Client: Which surface of the target, a bacterial integrase catalytic domain-containing protein, does this binder cover?

Consultant: A patch built from helices, strands and loops. It has an exposed phenylalanine beside a glycine-containing loop, with acidic, basic and amide side chains around it. Nothing here has been tested at the bench: the structures and every effect on binding are a model's predictions.

Client: These are the chains I start from.
Target: MTALDQCWSMDFVADNLFNGHRVRALTIVDNFSRECLALEVGQGLRGDDVVAVMDRLKHSLGRIPQRLQTDNGSEFISKSMDRWAYENRVTMDCSRPGKPTDNAFIESFNGSLRDECLNVHGFLSLEDAQEKIEQWRQEYNHFRPHSSLNNLTPAEFARSHQKGPDL
Starting binder: MSAEERRERREAYDRAIYREARAALPGASREELIEAFIEWLARKRVEGLIRERYADIQVERFARQVGMDAEELRRRFEARVEEMRR

The two are predicted to dock like this:
Amino acid sequence: MTALDQCWSMDFVADNLFNGHRVRALTIVDNFSRECLALEVGQGLRGDDVVAVMDRLKHSLGRIPQRLQTDNGSEFISKSMDRWAYENRVTMDCSRPGKPTDNAFIESFNGSLRDECLNVHGFLSLEDAQEKIEQWRQEYNHFRPHSSLNNLTPAEFARSHQKGPDL
Amino acid sequence: MSAEERRERREAYDRAIYREARAALPGASREELIEAFIEWLARKRVEGLIRERYADIQVERFARQVGMDAEELRRRFEARVEEMRR
């Protein structure tokens, strides 16, 4: 990766509320800046929900990836995702079963999310999880320097490499 | 970060699960809090959501907060994990 928005990675991370009810977080990371673009927490996220998150990012940030790296999950291999990717000129790069993914960035991010947030909190409700995970996302992006980013935070690194429109 | 800021941050992490268990179970006895924590953590362990080393850290944190022997809490936690796997 040499610039923002060349490749984003997506994955789901499973967890449980303190009362044992299951939840999942959709994680979306820019592979170049390590920036976490979204952490969507829900109990029944489907392909249409993934599209809704992608559309929200397009609307709120004006950003769309050239390539989107995922596994072969049914949420990512769906007619709605295929249509969205075609309409937005996004290349879907879905891992095949039995092939190792070379997606170390999303794996490293998901590991940090789990160790620093999910396994530190006993979430009281879906809404409590959404709030605490979003707060962690903000702390990760804005207050966590990375040595691999020349000691910048992901947000600082992304800002320093942000291309204004070459319109 | 100052030494005071590092201590405060560590103390916040040390208290998070305990505070949340108390909020989830208002009026619960100490033993009820311990059992709820064990159940929550054992579920994560059985489902592969927490690595052994990090589960041990949570056991030590919670034991400190409730004032019990960490090795006893670990034994109870591990026994519950084994029970769930059967």
């Amino acid at each position: 990766m040499t610039a923002l928005d060349q490749c984003w990675s997506m994955d789901f991370v499973a967890d449980n509320l303190f009362n044992g009810h299951r939840v999942r977080a959709l994680t979306i990371v820019d592979n170049f800046s390590r920036e976490c673009l979204a952490l969507e927490v829900g109990q029944g996220l489907r392909g249409d929900d993934v599209v809704a998150v992608m559309d929200r990012l397009k609307h709120s940030l004006g950003r769309i990836p050239q390539r989107l790296q995922t596994d072969n999950g049914s949420e990512f291999i769906s007619k709605s995702m295929d249509r969205w990717a075609y309409e937005n000129r996004v290349t879907m790069d879905c891992s095949r079963p039995g092939k190792p993914t070379d997606n170390a960035f999303i794996e490293s991010f998901n590991g940090s999310l789990r160790d620093e947030c999910l396994n530190v909190h006993g979430f009281l409700s879906l809404e409590d999880a959404q709030e605490k995970i979003e707060q962690w996302r903000q702390e990760y992006n804005h207050f966590r320097p990375h040595s691999s980013l020349n000691n910048l935070t992901p947000a600082e690194f992304a800002r320093s490499h942000q291309k204004g429109p070459d319109l | 970060m100052s030494a005071e800021e590092r201590r405060e941050r560590r103390e916040a992490y040390d208290r998070a699960i305990y505070r949340e268990a108390r909020a989830a179970l208002p009026g619960a006895s100490r033993e009820e809090l311990i059992e709820a924590f064990i159940e929550w953590l054992a579920r994560k362990r059985v489902e592969g959501l927490i690595r052994e080393r990090y589960a041990d850290i949570q056991v030590e944190r919670f034991a400190r907060q409730v004032g019990m022997d960490a090795e006893e809490l670990r034994r109870r936690f591990e026994a519950r994990v084994e029970e769930m796997r059967r």

Consultant: In the modelled complex, binder helices 1 and 2 place A21, A24, A36 and W40 against target F18. Binder K44 pairs with target D15, and the loop around L49 lies along target A14, D15 and R114. This design is the first parent.

Client: The first trial is A21H + A24L. Both alanines sit on helix 1 and pack against target F18. Is the variant a predicted gain, a loss or neutral for binding?

Consultant: Loss, and a large one by prediction; the parent stays. The model settles on no reliable placement, so there are no new contacts to read. Both swaps put a bigger side chain where an alanine met F18, so crowding is a plausible cause.

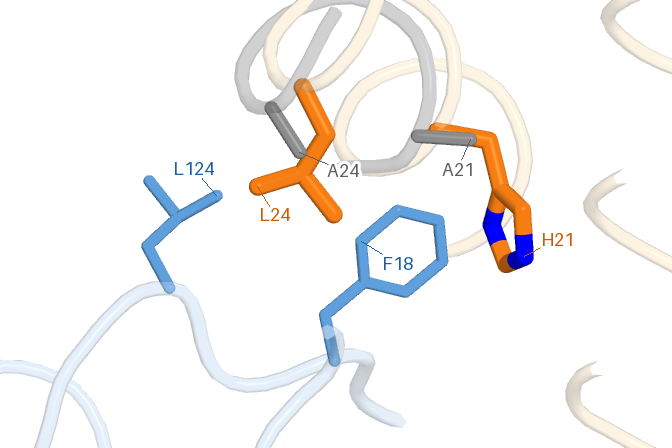
A24L and A21H near target F18 and L124, with the old side chains gray, the new ones orange and the target's residues blue. The close-ups each come from a single predicted structure, whose polar contacts are dashed; the text goes by what most predictions agree on, which may be fewer bonds.

Client: Next, A36V + R51M. A36, on helix 2, packs on target F18; R51, in the following loop, forms a salt bridge with target D115. Does this make the association less stable?

Consultant: Yes, much less stable in the model, and the parent is kept. Again no trustworthy pose emerges. Methionine cannot replace arginine's charge opposite D115, which may contribute, but the pair leaves the two effects unseparated.

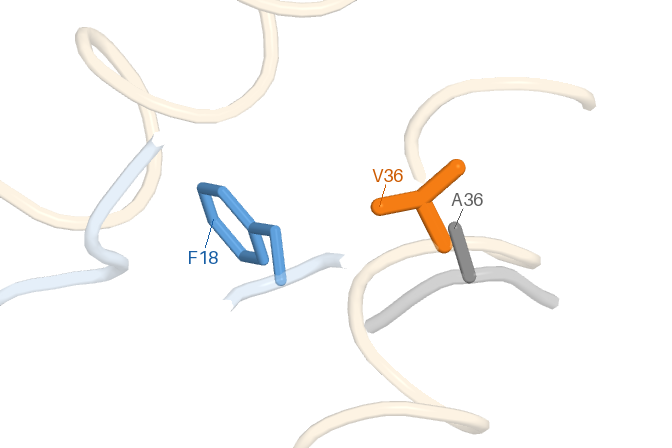
A36V beside target F18.

Client: Now E5R + Y13E, both on helix 1. E5 has no steady contact, while Y13 packs on target V120. Is the predicted binding weaker than the parent's?

Consultant: No; better binding is predicted, and this variant becomes the parent. R5 now packs on target F143, and E13 still packs on V120. Arginine can sit well against an aromatic ring, which may help, though the swaps were never tried apart.

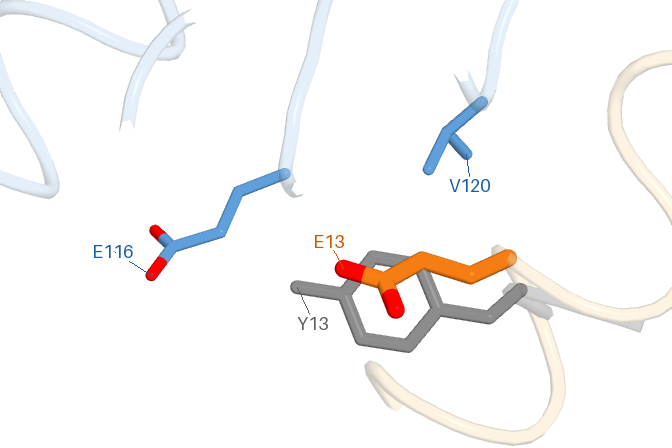
Y13E near target E116 and V120.

Client: On that parent, the trial is R5K + E47L + I50P + Y54F. R5 packs on target F143. E47, on helix 2, hydrogen-bonds to N16 and pairs with R22 of the target. Loop residue I50 packs on target N119, and Y54, on helix 3, hydrogen-bonds to target D115. Gain, loss or neutral?

Consultant: Loss, predicted to be large; the parent stands. No dependable pose comes back. E47L removes a charge that faced R22, a likely cost, but four swaps together hide which one matters most.

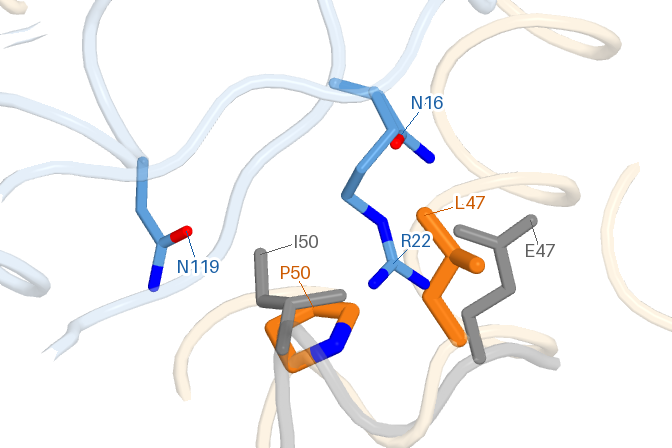
E47L and I50P near target N16, R22 and N119, with the variant laid onto the earlier design's pose.

Client: Then F37N + E47R, both on helix 2. F37 only grazes target F18; E47 has the N16 and R22 contacts just described. Is the association less stable?

Consultant: Yes, far less stable by prediction, so the parent remains. N37 has no steady contact. R47 keeps the hydrogen bond to N16 and adds one to the backbone of target G20, but its positive charge now lies near R22. Elsewhere, binder R5 loses F143. Like charges may cost something, yet the contacts don't fully explain so large a drop.

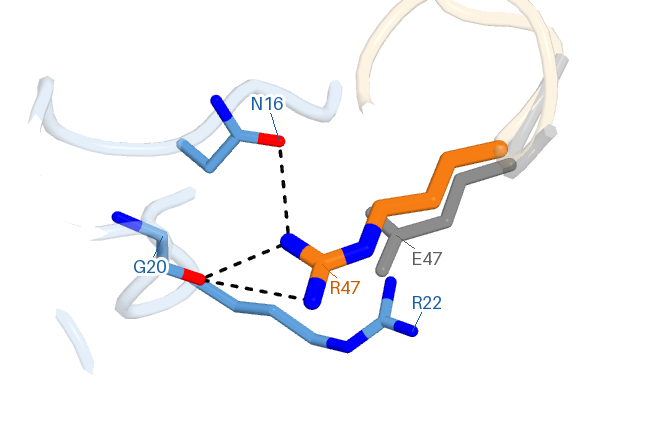
E47R near target N16, G20 and R22.

Client: Next, E20S + E71D. E20, on helix 1, pairs with target K132, hydrogen-bonds to H121 and the backbone of G122, and packs on both of those loop residues. E71, on helix 4, has no steady contact. Does the model predict weaker binding than the parent's?

Consultant: No; the model predicts better binding, and this becomes the parent. S20 keeps only G122, through packing and the backbone hydrogen bond, while D71 still touches nothing. Nearby, binder I17 moves from target V120 and H121 onto F18. Losing a salt bridge yet improving is not something the contacts explain.

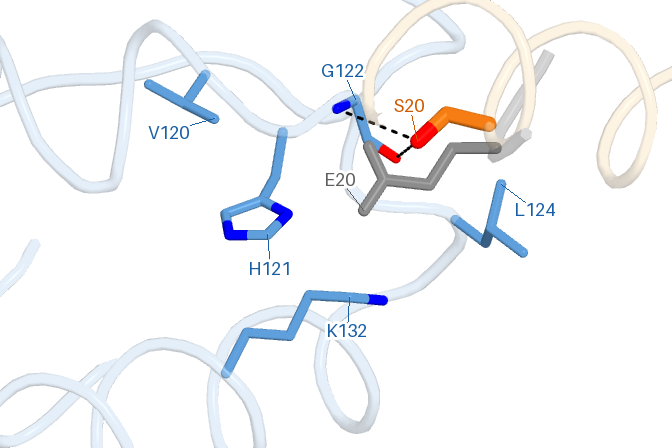
E20S near target V120, H121, G122, L124 and K132.

Client: A21L + L33V now. A21 packs on target F18; L33, on helix 2, has no steady contact. Gain, loss or neutral?

Consultant: Loss, a large one in the prediction; the parent stays. L21 still packs on F18 and V33 still touches nothing, but binder I17 leaves F18 for target H121, and A23 loses L124. Leucine's extra bulk may disturb the neighbouring packing.

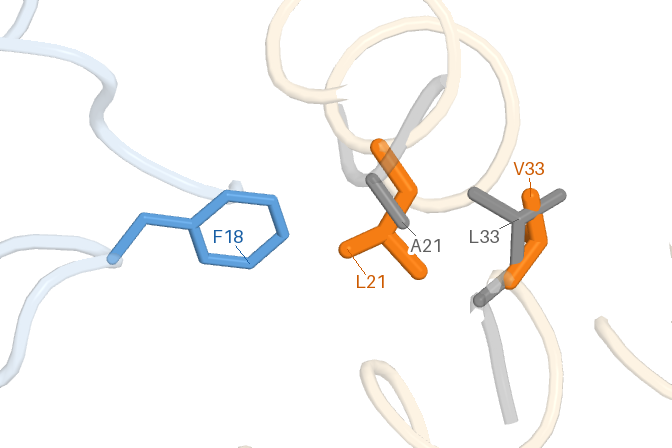
A21L and L33V near target F18.

Client: What about I17M + I50P? I17, on helix 1, packs on target F18, and I50 packs on target N119. Is the complex less stable?

Consultant: Yes, much less stable as modelled, and the parent is unchanged. M17 holds F18 and adds H121 and G122, so its contacts look ample. P50 only brushes N119, and the backbone of binder L49 loses its hydrogen bond to target R114. The weakened loop is the likelier culprit, though the pair doesn't prove it.

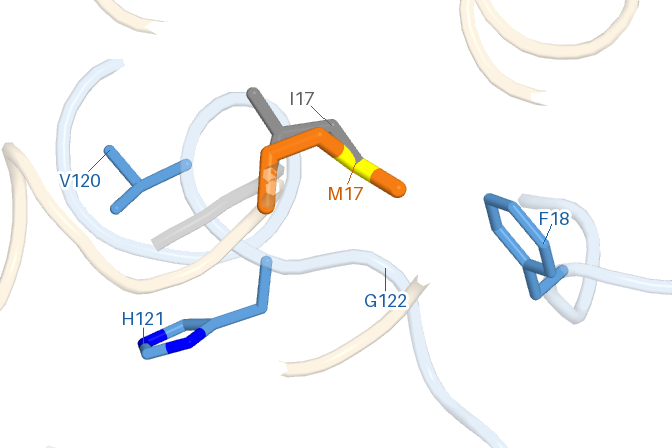
I17M near target F18, V120, H121 and G122.

Client: The next trial is M1I + R51Q. M1, at the chain start, grazes target E139 and F143; R51 pairs with target D115. Is the predicted binding weaker than the parent's?

Consultant: Yes, weaker binding is predicted, and the parent is retained. Neither I1 nor Q51 makes a steady contact. Glutamine has no charge to offer D115, a probable part of the loss.

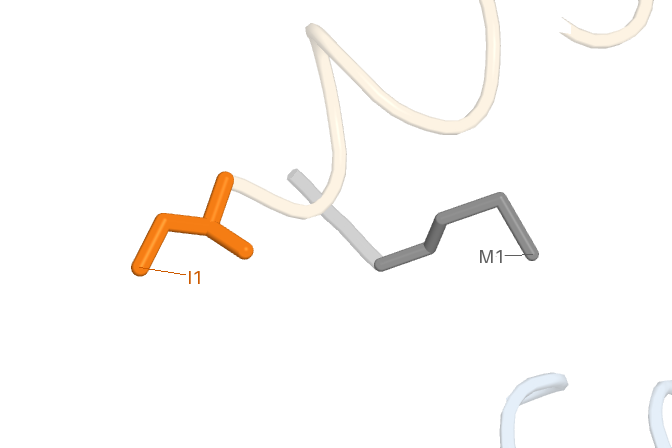
M1I with the old binder laid onto the new pose, where no target residue is close enough to be drawn.

Client: L49Y + Q58L: loop residue L49 packs on target A14, D15 and R114, and its backbone hydrogen-bonds to R114 and N119. Q58, on helix 3, hydrogen-bonds to the backbone of N119. How would you label it: gain, loss or neutral?

Consultant: Loss, by prediction; the parent holds. Y49 keeps its packing and adds target N16, but its backbone keeps only the R114 bond. L58 merely grazes N119. A nonpolar leucine cannot replace glutamine's hydrogen bond, which may matter here.

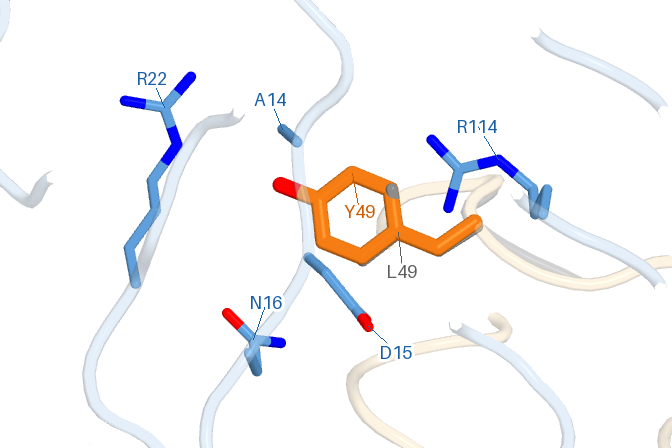
L49Y near target A14, D15, N16, R22 and R114.

Client: Now A12R + L41A + I50M + Y54S. A12, on helix 1, and L41, on helix 2, have no steady contacts. I50 packs on target N119, and Y54 on target D115. Does this destabilize the association?

Consultant: No, it is predicted to become more stable, and this variant is the new parent. R12 forms a salt bridge with target E139, taking over from binder R9. M50 still packs on N119, S54 hydrogen-bonds to D115, and A41 touches nothing. A small polar serine beside an acidic residue is reasonable chemistry, but no single swap can claim the gain.

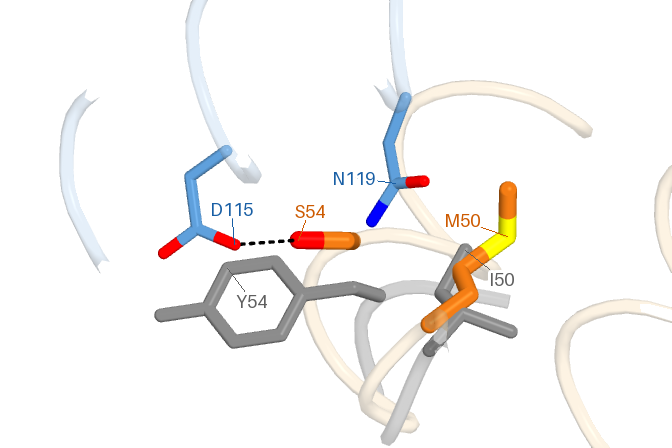
Y54S and I50M near target D115 and N119.

Client: R9D + E13D + R43K + E47R comes next. On helix 1, R9 packs on target R144 despite the like charge, and E13 packs on target V120. On helix 2, R43 grazes target N16 and E47 hydrogen-bonds to it. Is this variant predicted to bind less well than the parent?

Consultant: No, comparable binding is predicted, so the parent stays. D9 loses its contact, D13 keeps V120, and K43 grazes N16 and G20. R47 keeps the N16 bond and adds the G20 backbone, again near R22. The new hydrogen bond may offset the like charge; in this company, at least, E47R is tolerated.

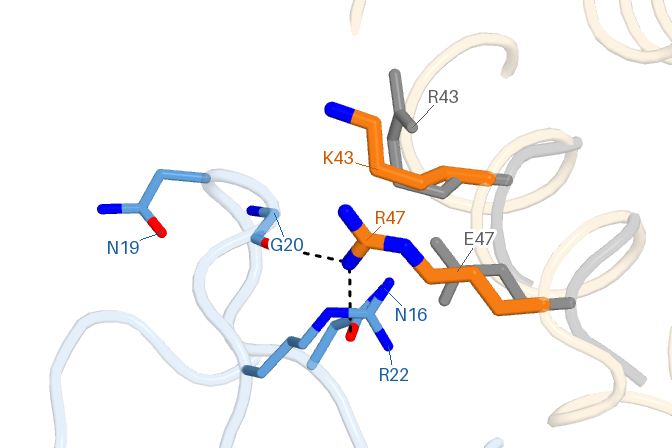
E47R and R43K near target N16, N19, G20 and R22.

Client: R12Y + L49F: R12 pairs with target E139, and L49 has the packing and backbone bonds described before. Gain, loss or neutral?

Consultant: Neutral, in the model's estimate; the parent is kept. Y12 gives up the salt bridge and packs on target H121. F49 keeps A14, D15 and R114, adds N16 and R22, and retains only the backbone bond to N119. The wider packing of a larger aromatic side chain may balance what is lost.

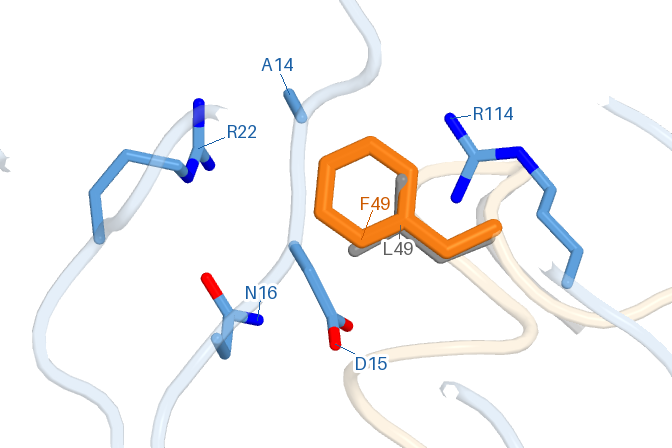
L49F near target A14, D15, N16, R22 and R114.

Client: Then R5E + E47N + S54G + Q58R. R5 packs on target F143, E47 hydrogen-bonds to N16, S54 to D115, and Q58 to the backbone of N119. Is the association less stable?

Consultant: Yes, less stable by prediction, and the parent stays. E5 and G54 have no steady contacts, N47 only skims N16, and R58 skims N119 and V120. Glycine has no side chain to bond with D115, one likely cost among several.

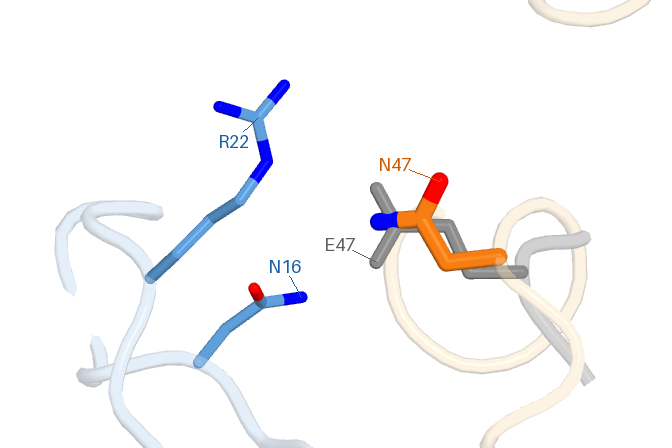
E47N near target N16 and R22.

Client: R5E + I17Q, both on helix 1: R5 packs on target F143 and I17 on target F18. Is weaker binding than the parent's predicted?

Consultant: Yes, the model predicts weaker binding; the parent remains. E5 again finds no steady partner. Q17 hydrogen-bonds to the backbone of target G122 but leaves F18, where a polar side chain is probably a poorer match than isoleucine.

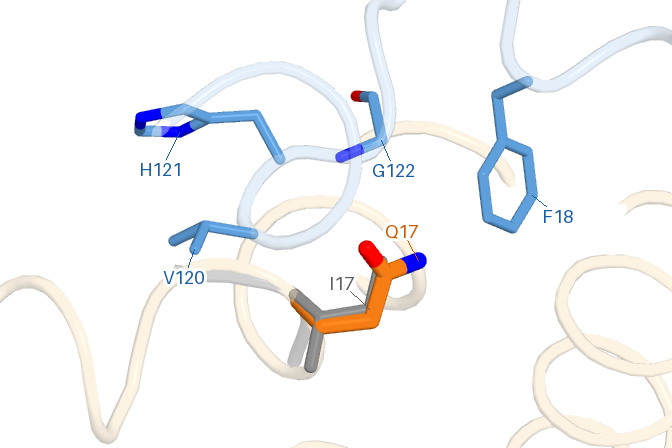
I17Q near target F18, V120, H121 and G122.

Client: And A21V + S54Q? A21 packs on target F18, and S54 hydrogen-bonds to target D115. Gain, loss or neutral?

Consultant: Neutral, as predicted, so the parent is not replaced. V21 still packs on F18. Q54 bonds to the backbone of D115 and packs on D115 and N119, while binder I17 loses F18 and A23 loses L124. Glutamine's added polar contact may make up for those losses.

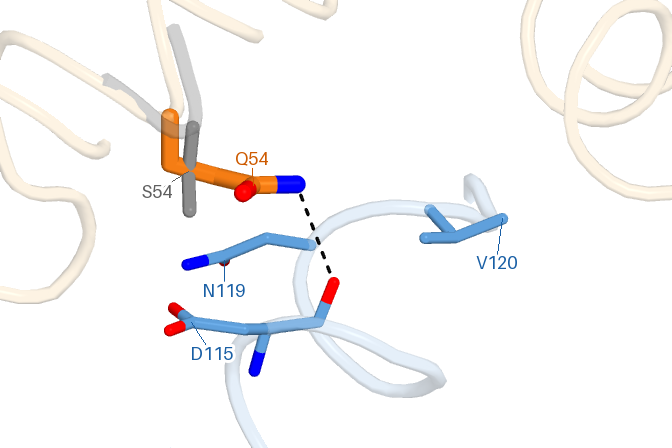
S54Q near target D115, N119 and V120.

Client: Which design stands at the end?

Consultant: The parent set by A12R + L41A + I50M + Y54S, which also carries E5R, Y13E, E20S and E71D. It is predicted to bind far better than the starting design.
Final binder: MSAERRRERREREDRAIYRSARAALPGASREELIEAFIEWAARKRVEGLMRERSADIQVERFARQVGMDADELRRRFEARVEEMRR

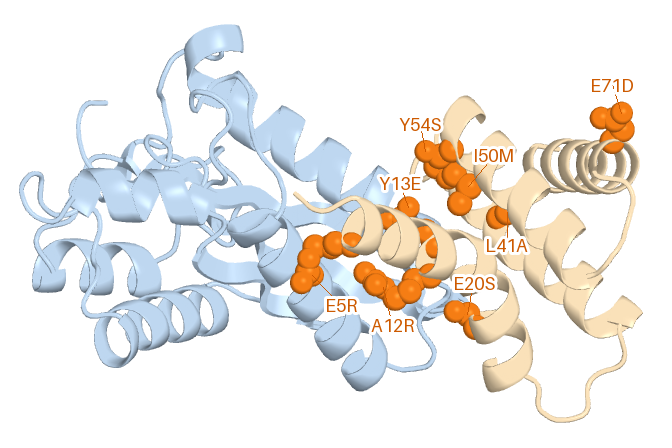
The whole final complex, with the target pale blue, the binder pale orange and the side chains that differ from the start as orange spheres.

Client: So what does this target want from a binder?

Consultant: The predictions favor small, nonpolar side chains facing target F18. Alanine serves at A21, A24 and A36; valine at 21 is tolerated in one pair, while the trials with larger or polar swaps at 21 and 24, or valine at 36, fare badly. I17 suits the same area, and W40 spans F18, N119 and G122.

Around that core, they favor matched polarity. K44, never varied, pairs with target D15. R5 against F143 is worth keeping, since both trials that return glutamate there lose. At 54, serine or glutamine can reach D115, whereas phenylalanine and glycine appear only in losing trials. Q58 is best left to bond with the N119 backbone. At 47, glutamate is the safe choice and arginine an uncertain one.

In the loop, L49 or phenylalanine fits along A14, D15 and R114, and isoleucine or methionine at 50 covers N119. Avoid proline at 50 and uncharged replacements for R51, remembering that all these swaps came in company, so each lesson is a lean, not a proof.